A methionine on a beta strand, flanked by isoleucines on the same sheet, formed a greasy patch at the chosen site on the target, an IrrE N-terminal-like domain-containing protein from Clostridia.

The target sequence was: MELVFAILLRKGCVSIMISPERKKVIASIERLVAQFRTRNPFLLASYLDMEVIKRELPDGIAGLVAELYGSVMIILDPSLPDCEARYIVAHEIYHHLDEHPDLRLLKRTFFGDKYEYRSDLFAAALLIDEMPEEGETDVSFAARLGVPVRLVRLWFFPAA

The starting minibinder, of 67 residues, was: MKVFKINLKEFAGVRQGNKEAILALLLEIAEPAAEFQRKYPDKRVYVDITPSPDDPDTLIVRIYPEE

Backbone model:
Amino acid sequence: MELVFAILLRKGCVSIMISPERKKVIASIERLVAQFRTRNPFLLASYLDMEVIKRELPDGIAGLVAELYGSVMIILDPSLPDCEARYIVAHEIYHHLDEHPDLRLLKRTFFGDKYEYRSDLFAAALLIDEMPEEGETDVSFAARLGVPVRLVRLWFFPAA
Amino acid sequence: MKVFKINLKEFAGVRQGNKEAILALLLEIAEPAAEFQRKYPDKRVYVDITPSPDDPDTLIVRIYPEE
Repeated sequence: MELVFAILLRKGCVSIMISPERKKVIASIERLVAQFRTRNPFLLASYLDMEVIKRELPDGIAGLVAELYGSVMIILDPSLPDCEARYIVAHEIYHHLDEHPDLRLLKRTFFGDKYEYRSDLFAAALLIDEMPEEGETDVSFAARLGVPVRLVRLWFFPAA
Repeated sequence: MKVFKINLKEFAGVRQGNKEAILALLLEIAEPAAEFQRKYPDKRVYVDITPSPDDPDTLIVRIYPEE
């Protein structure tokens, strides 16, 4: 299902400015961009000493994130499309800044998990740095930005 | 809960921060963790890794679901 942004942008912009969680993630991103001068999640991960590694993972697991013996690693299954890899790295940067688990599994279907909501907002705010054009669909906008459509929907469509 | 042991001698350099050794260790843990996750598909699964108090070359791995 595709959504036309022209009608929803007027509603979505107001919704974005109200949420306390959105304000927190936007502030975090502003600090990162001020310090590192980039929104590229792979560059940010590198500057944060997080190593991104591609390795085949067991069925149902898109990634592993671990901090162990002074190393922070994001291991991604090579089958992931580039937009999914960008989303996962952005998502995990937030966890790295906010908490430091010993090892975390990233399910291929974890999006929309209530525990992950703030990290998903962070990924959206980091990767979605412009407004859609009038009449642009969510699918077209997501493809242009190199992000999953569900992330665009999370950011602009609060009920979805 | 699933509990098992890993011998660090099989992963030389892990304690010194050797990244290839750490990667190999994590991949060794990934399979049983994924198997456990498949048993609880609607829950977050946690993995704790701690050294054995009786043997510093032995890691105890605990895999458990959220409540």

All structures and binding outcomes described here were predicted by computation, and none came from an assay.

The binder laid its first helix across the target's sheet, near Met73 and Ile75, and brought its second strand up to the target strand running from Asp102 to Lys107. Each new design was made by mutating the best binder so far, called the template, and was compared with it.

The first design changed three residues in the binder's helix: Ile22 to Ser, Leu27 to Tyr and Arg38 to Ile. Ile22 had rested on target Met73, Leu27 had lain against Arg55, and Arg38 had hydrogen-bonded to the backbone of Asp59. On this prediction, the mutations would make binding weaker. Ser22 still met Met73 and Tyr27 reached Leu57 and the Glu56 backbone, but Ile38 found no lasting partner. Less nonpolar surface at 22 and the lost bond at 38 were both plausible costs.

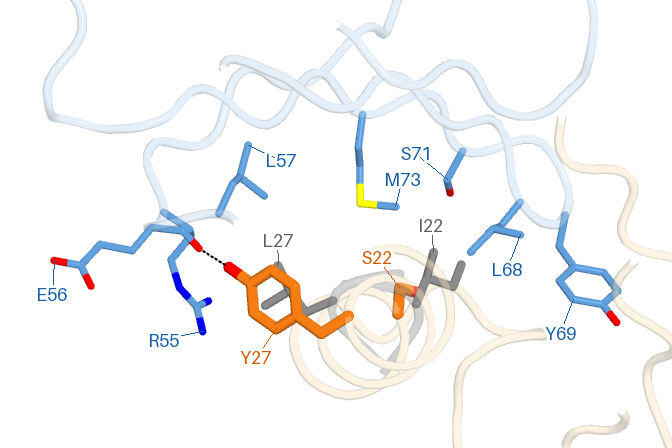
Leu27 to Tyr and Ile22 to Ser are shown near target Arg55, Glu56, Leu57 and Met73, with old side chains gray, new ones orange and target residues blue. In every panel, a dashed line is a polar contact in that particular model; the discussion ignores those that don't recur across predictions.

The next design changed Leu23 to Lys, Ala30 to Asn and Glu31 to His. These helix residues had touched target Arg55 and Ile75, Pro58 and Leu64, and Pro58, respectively. Carrying the mutations, the binder was predicted to bind far worse than the template. It could not be placed reliably on the target, so any explanation was tentative, but a charge at 23 and an amide at 30 probably suited the nonpolar surface poorly.

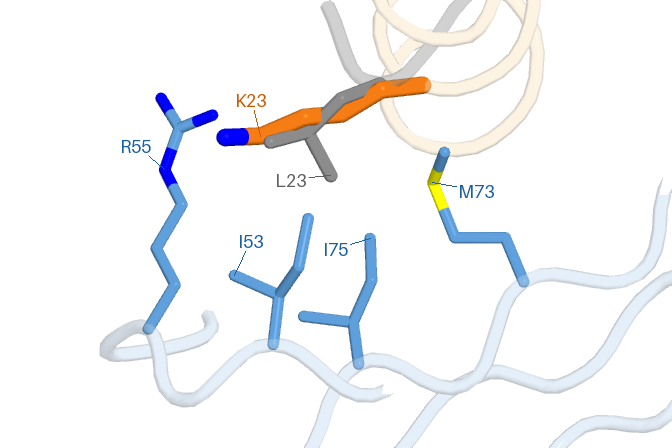
Leu23 to Lys is shown beside target Ile53, Arg55, Met73 and Ile75.

Arg44 to Asn was tested alone. This loop arginine had lain against target Tyr115 and formed a salt bridge with Glu116. The resulting binder was a comparable hit to the template in the prediction. Asn44 hydrogen-bonded to target Asp113 instead, suggesting that one polar contact could replace another here. The template was unchanged.

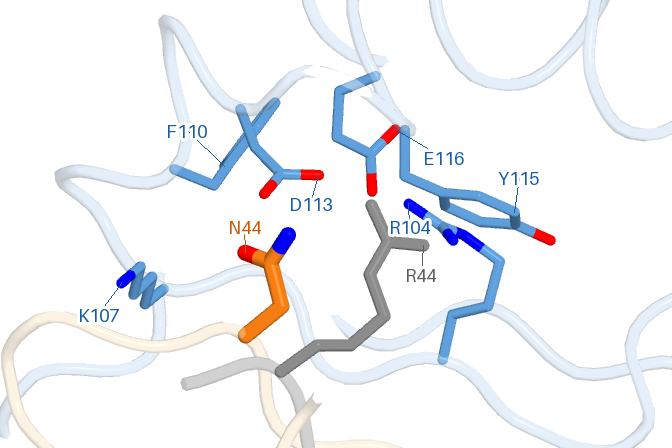
Arg44 to Asn is shown near target Asp113, Tyr115 and Glu116.

Another design combined Leu23 to Ala, Ala34 to Trp and Arg44 to Gln. Leu23 had touched target Arg55 and Ile75, Ala34 had sat against Pro58 and Ile61, and Arg44 had paired with Glu116. By computation, these mutations would make binding about the same, and they were not kept. Ala23 and Gln44 only grazed the target, whereas Trp34 spread over Pro58, Gly60, Ile61, Leu105 and Lys107 and bonded to the Asp59 backbone. Its broad ring may have offset losses elsewhere.

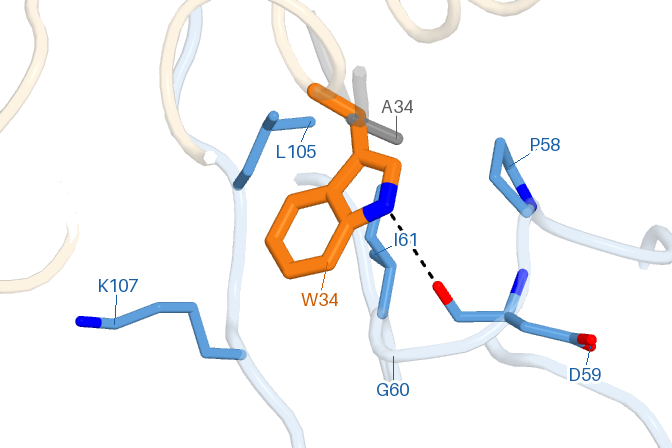
Ala34 to Trp is shown with target Pro58, Asp59, Gly60, Ile61, Leu105 and Lys107.

Ala34 to Glu, Gln37 to Glu and Pro41 to Gln altered the end of the helix and the following loop. Ala34 had faced target Pro58 and Ile61, while Gln37 and the backbone of Pro41 had engaged Lys107. With these mutations, the binder was expected to bind far worse than the template. Glu34 kept only Ile61, Glu37 touched Lys107 without a salt bridge, and Gln41 lost its hold. Uncompensated charges or a loop freed of its proline could have been responsible.

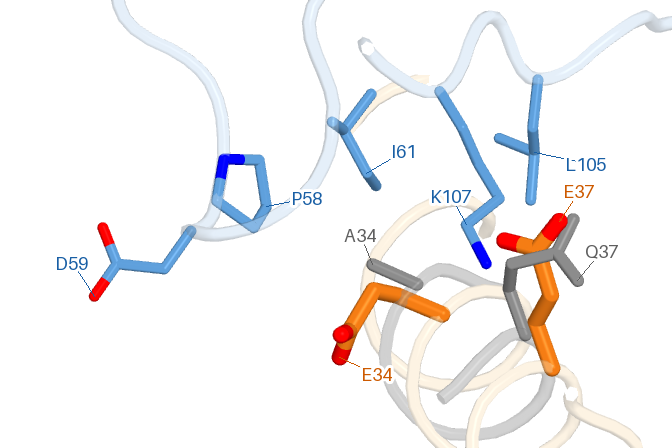
Ala34 to Glu and Gln37 to Glu are shown near target Pro58, Ile61 and Lys107.

Ile22 to Leu replaced a helix residue lying on target Met73 with its isomer. The binder scored as a predicted hit comparable to the template. Leu22 kept Met73 and also reached Leu68, so either aliphatic shape seemed to fit. The added contact brought no evident benefit, and isoleucine stayed.

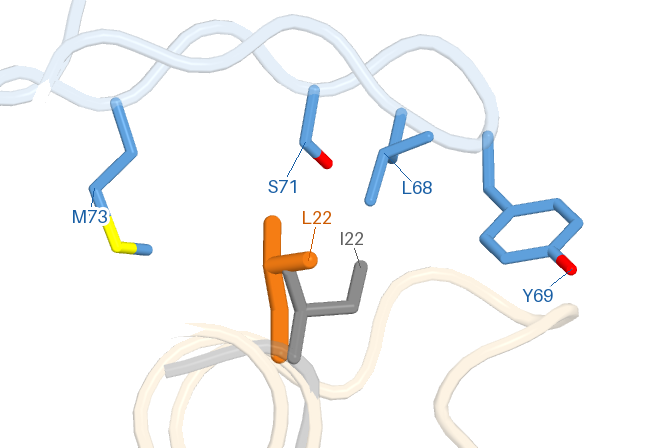
Ile22 to Leu is shown beside target Leu68 and Met73.

Ile22 to Tyr, Leu23 to Phe and Ala34 to Val enlarged three helix residues, which had touched target Met73, Arg55 and Ile75, and Pro58 and Ile61, respectively. On this prediction, the set would make binding far weaker. Tyr22 bonded to the backbones of target Leu68 and Ser71, and Phe23 added Leu57. However, Val34 and Ala30 no longer touched target Pro58, and Leu26 left Ile75. The neighbouring rings may have shifted the helix from its seat.

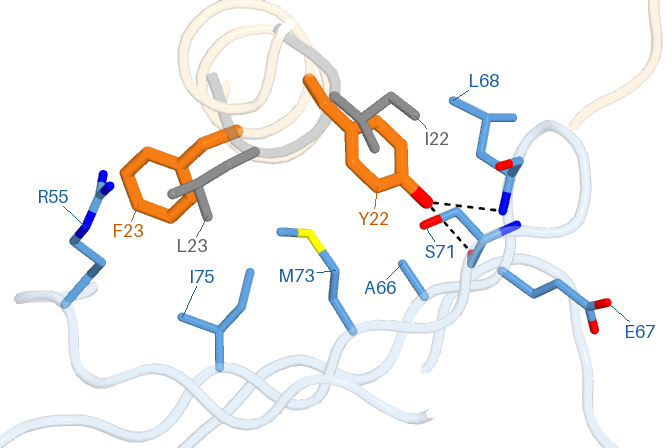
Ile22 to Tyr and Leu23 to Phe are shown with target Arg55, Leu68, Ser71, Met73 and Ile75.

Ala34 to Leu came with Lys43 to Trp in a loop and Leu59 to Ile in the third strand. Ala34 had contacted target Pro58 and Ile61, while the other two had only brushed Lys107 and Tyr69. Carrying these mutations, the binder was modelled to bind worse than the template. Leu34 kept both partners, Trp43 found none and Ile59 remained marginal. The helix lost contacts with target Met73 and Ile75 and, at Ala30, with Pro58, suggesting a poorer fit that could not be traced to one mutation.

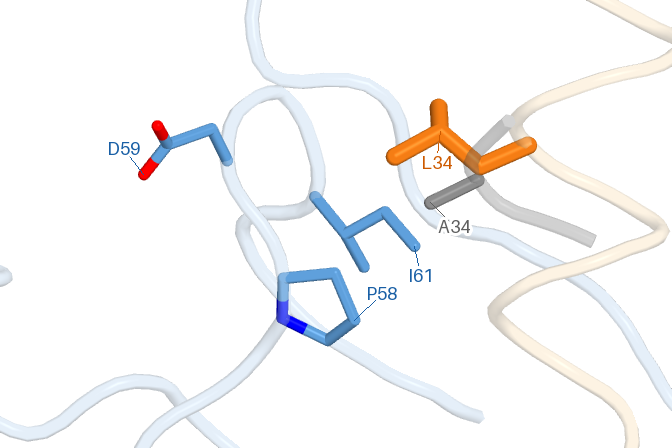
Ala34 to Leu is shown beside target Pro58, Asp59 and Ile61.

Val47 to Ala shortened a residue of the second strand that had rested on target Leu103. This binder was a stronger predicted hit than the template. Ala47 still touched Leu103 and now formed a backbone hydrogen bond with it, while binder Val45 paired similarly with Leu105. The smaller side chain probably let the two strands close together as in a beta sheet, outweighing the loss of the Arg38 hydrogen bond and of the salt bridge from Arg44 to target Glu116. This design became the template.

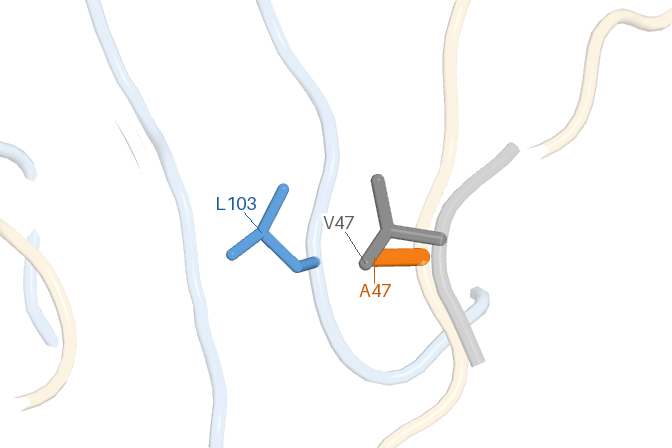
Val47 to Ala is shown against target Leu103.

Lys43 to Leu, Arg44 to Asn and Tyr46 to Phe followed. In the new template, Lys43 had skimmed target Lys107, Arg44 had paired with Asp113 and touched Tyr115, and Tyr46 had lain on Pro101 and Arg104. By prediction, the mutations would make binding stronger. Leu43 and Asn44 made only light contact, but Phe46 kept its partners and added target Tyr115, which binder Glu66 also reached. Removing the hydroxyl may have let the ring settle better, although this was never tested alone. All three mutations were carried forward.

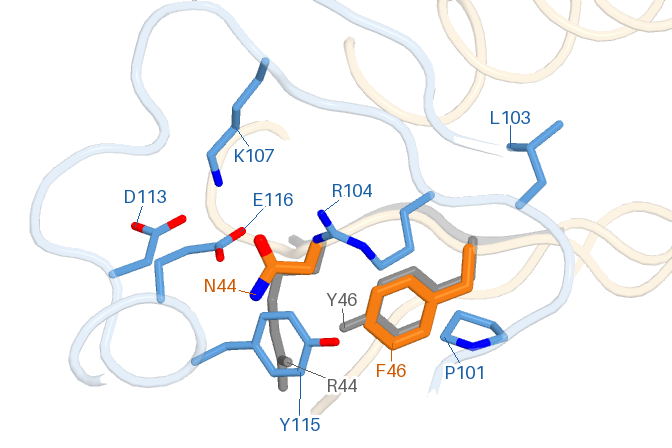
Tyr46 to Phe and Arg44 to Asn are shown with target Pro101, Arg104, Asp113 and Tyr115.

The next design changed Ala34 to Ser, Asp42 to Pro and Tyr64 to Phe. Ala34 had faced target Pro58 and Ile61, while Asp42 in the loop and Tyr64 in the third strand had grazed Lys107 and Pro101. So altered, the binder was predicted to bind far worse than the template. Ser34 kept its contacts, the Pro42 backbone bonded to Lys107, and Phe64 drifted from the target. Binder Glu66 neared the like charge of target Glu116, and Leu23 and Leu26 lost Ile53 and Met73. These shifts may have contributed, but hardly explained so large a decline.

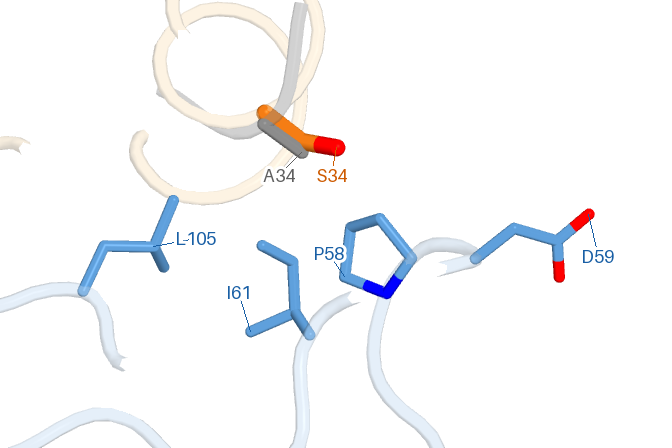
Ala34 to Ser is shown near target Pro58, Ile61 and Leu105.

Arg15 to Glu reversed the charge of a loop residue lying against target Tyr69. The binder came out as a weaker predicted hit than the template. Glu15 still touched Tyr69, while distant Gln37 lost target Leu105. The contacts gave no clear cause, though an aromatic ring generally favors a nearby cation over a carboxylate.

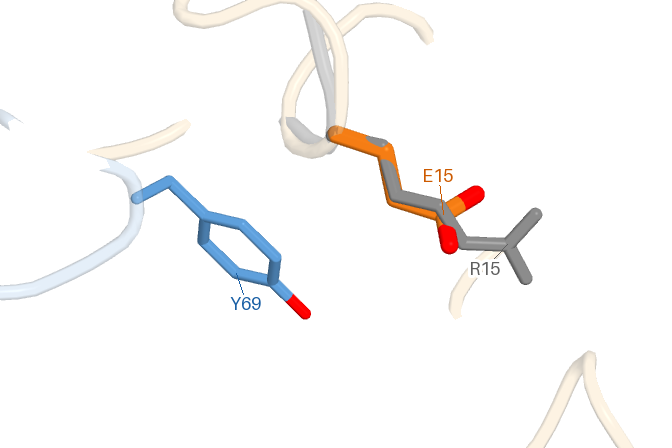
Arg15 to Glu is shown beside target Tyr69.

Leu27 to Met lengthened a helix residue that had leaned on target Arg55. On this prediction, the mutation would make binding essentially no different. Met27 extended to Leu57 and Ile75 as well, but its flexibility may have cancelled the benefit. The template kept its leucine.

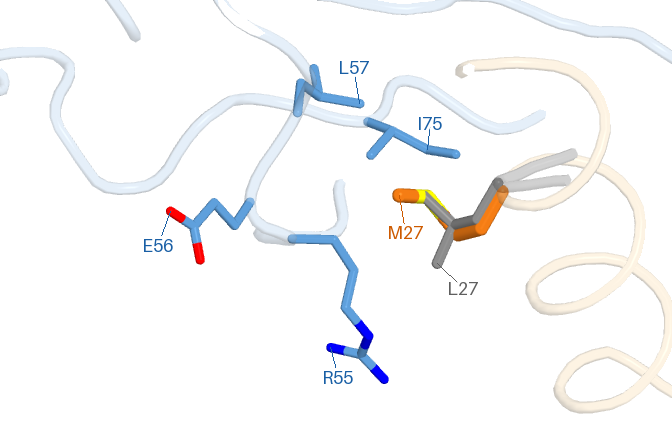
Leu27 to Met is shown with target Arg55, Leu57 and Ile75.

Three consecutive helix residues were then changed: Leu25 to Tyr, Leu26 to Met and Leu27 to Tyr. Leu25 had brushed target Leu68, Leu26 had covered Ala66, Met73 and Ile75, and Leu27 had touched Arg55. Bearing these mutations, the binder was computed to bind far worse than the template. No trustworthy arrangement of the complex emerged. Remodelling the central residue between two bulky rings may simply have been more than the surface could accommodate.

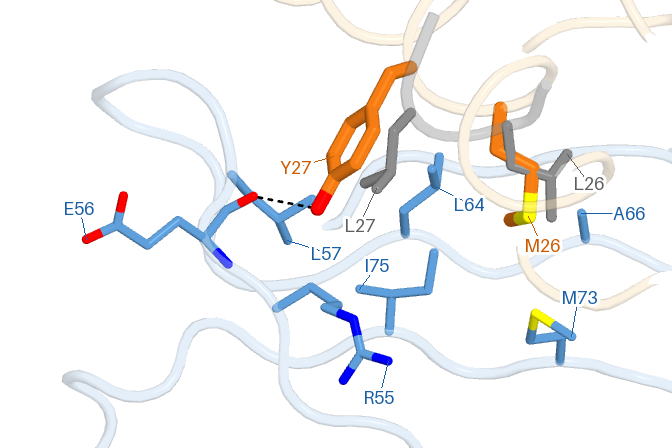
Leu26 to Met and Leu27 to Tyr are shown near target Arg55, Ala66, Met73 and Ile75.

Phe4 to Ile was combined with Leu26 to Ile and Ala30 to Gly. Phe4, in the first strand, had made no lasting target contact, Leu26 had covered Ala66, Met73 and Ile75, and Ala30 had touched Pro58. The binder was a stronger hit than the template by prediction. Ile4 stayed clear of the target, Ile26 added Leu64, and Gly30 gave up Pro58 and only skimmed Leu64. Binder Ile22 gained target Tyr69 and Ser71, and Leu23 gained Met73 while leaving Arg55. The helix seemed to have settled onto the nonpolar patch, though no single mutation could be credited. This design became the template.

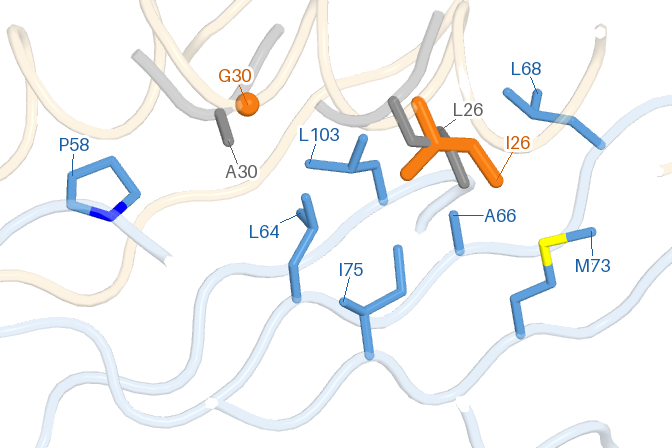
Leu26 to Ile and Ala30 to Gly are shown with target Pro58, Leu64, Ala66, Met73 and Ile75.

Another design changed Leu8 to Phe, Asp48 to Leu and Glu66 to Gln. The loop residues Leu8 and Glu66 had grazed target Tyr69 and rested on Tyr115, respectively. Asp48, in the second strand, had bonded to the backbone of target Asp102 despite their like charges. The prediction was that these mutations would make binding weaker. Phe8 and Gln66 behaved much as before, while Leu48 traded the hydrogen bond for contact with Pro101. That bond may have been worth more than relief from the repulsion.

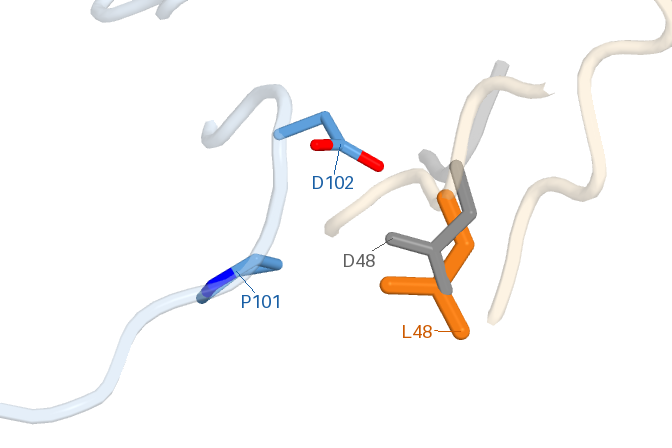
Asp48 to Leu is shown beside target Pro101 and Asp102.

Val14 to Ser, Leu23 to Met and Asp48 to Thr came next. Val14 had touched target Tyr69 from a loop, Leu23 had covered Ile53, Met73 and Ile75, and Asp48 had bonded to Asp102. Carrying these, the binder was expected to bind worse than the template. Ser14 stayed on Tyr69, Met23 exchanged Ile75 for Arg55, and Thr48 made only faint contact with Asp102. Losing the hydrogen bond again was one likely cost, and poorer nonpolar packing another.

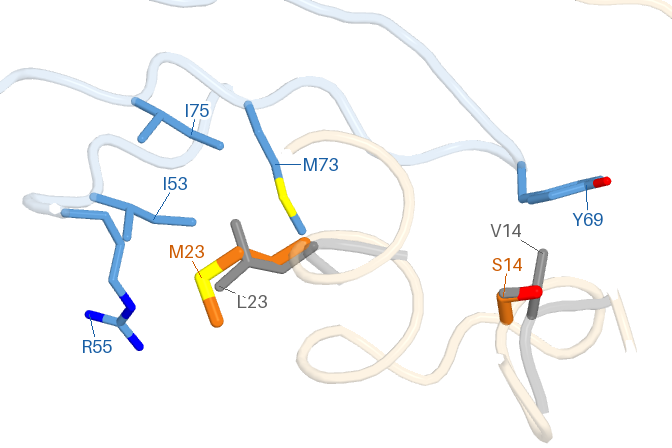
Leu23 to Met and Val14 to Ser are shown with target Ile53, Arg55, Tyr69, Met73 and Ile75.

Phe46 to Ile, Ile49 to His and Glu66 to Val altered the second strand and the binder's tail. Phe46 had spanned target Pro101, Arg104 and Tyr115, Ile49 had touched Leu68 and bonded through its backbone to Asp102, and Glu66 had rested on Tyr115. This binder was a far weaker predicted hit than the template. His49 kept its contacts and added a bond to Asp102, and Val66 stayed on Tyr115, but Ile46 and Asn44 lost that tyrosine. Removing the ring at 46 and placing a polar residue against Leu68 could each have contributed.

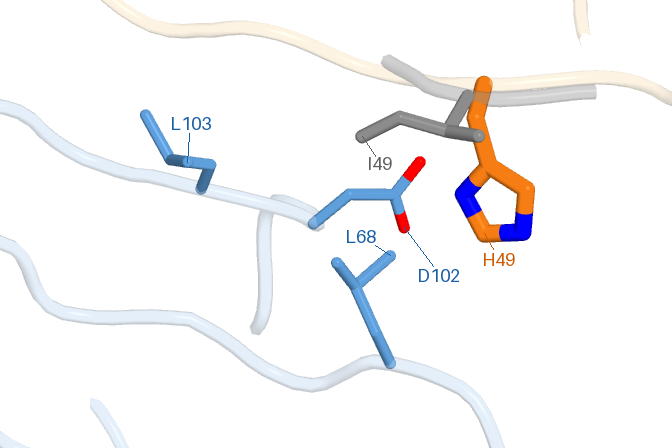
Ile49 to His is shown near target Leu68, Asp102 and Leu103.

The best design overall, predicted to bind far better than the starting binder, carried Phe4 to Ile, Leu26 to Ile, Ala30 to Gly, Lys43 to Leu, Arg44 to Asn, Tyr46 to Phe and Val47 to Ala.

Its sequence was: MKVIKINLKEFAGVRQGNKEAILALILEIGEPAAEFQRKYPDLNVFADITPSPDDPDTLIVRIYPEE

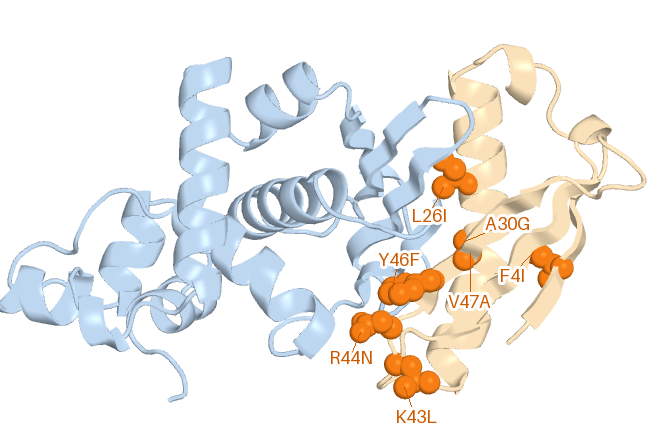
The whole final complex is shown with the target pale blue, the binder pale orange and side chains that differ from the start as orange spheres.

For this target, the predictions favored a nonpolar helix face together with a closely paired strand. On the helix, they favored aliphatic residues at binder positions 22, 23, 26 and 27, over target Ile53, Leu64, Ala66, Met73 and Ile75, with a small residue at 30 and Lys19 pairing with target Glu51. On the strand, they favored alanine at 47, the only mutation to improve predicted binding alone, with backbone bonds to target Asp102, Leu103 and Leu105. The best design also held phenylalanine at 46 against target Pro101, Arg104 and Tyr115, a hydrogen-bonding aspartate at 48 and isoleucine at 49 against Leu68. Position 44 accepted either arginine or asparagine.

The predictions disfavored glutamate at 15 and designs with aromatic, charged or polar replacements along the helix from 22 to 30, although the latter were only tested in combinations. No replacement for Ala34 appeared in an improved design, and only tryptophan appeared in one that held level. Added contacts did not by themselves signal stronger predicted binding, and the favored designs seemed to be those that let both helix and strand sit close to the target.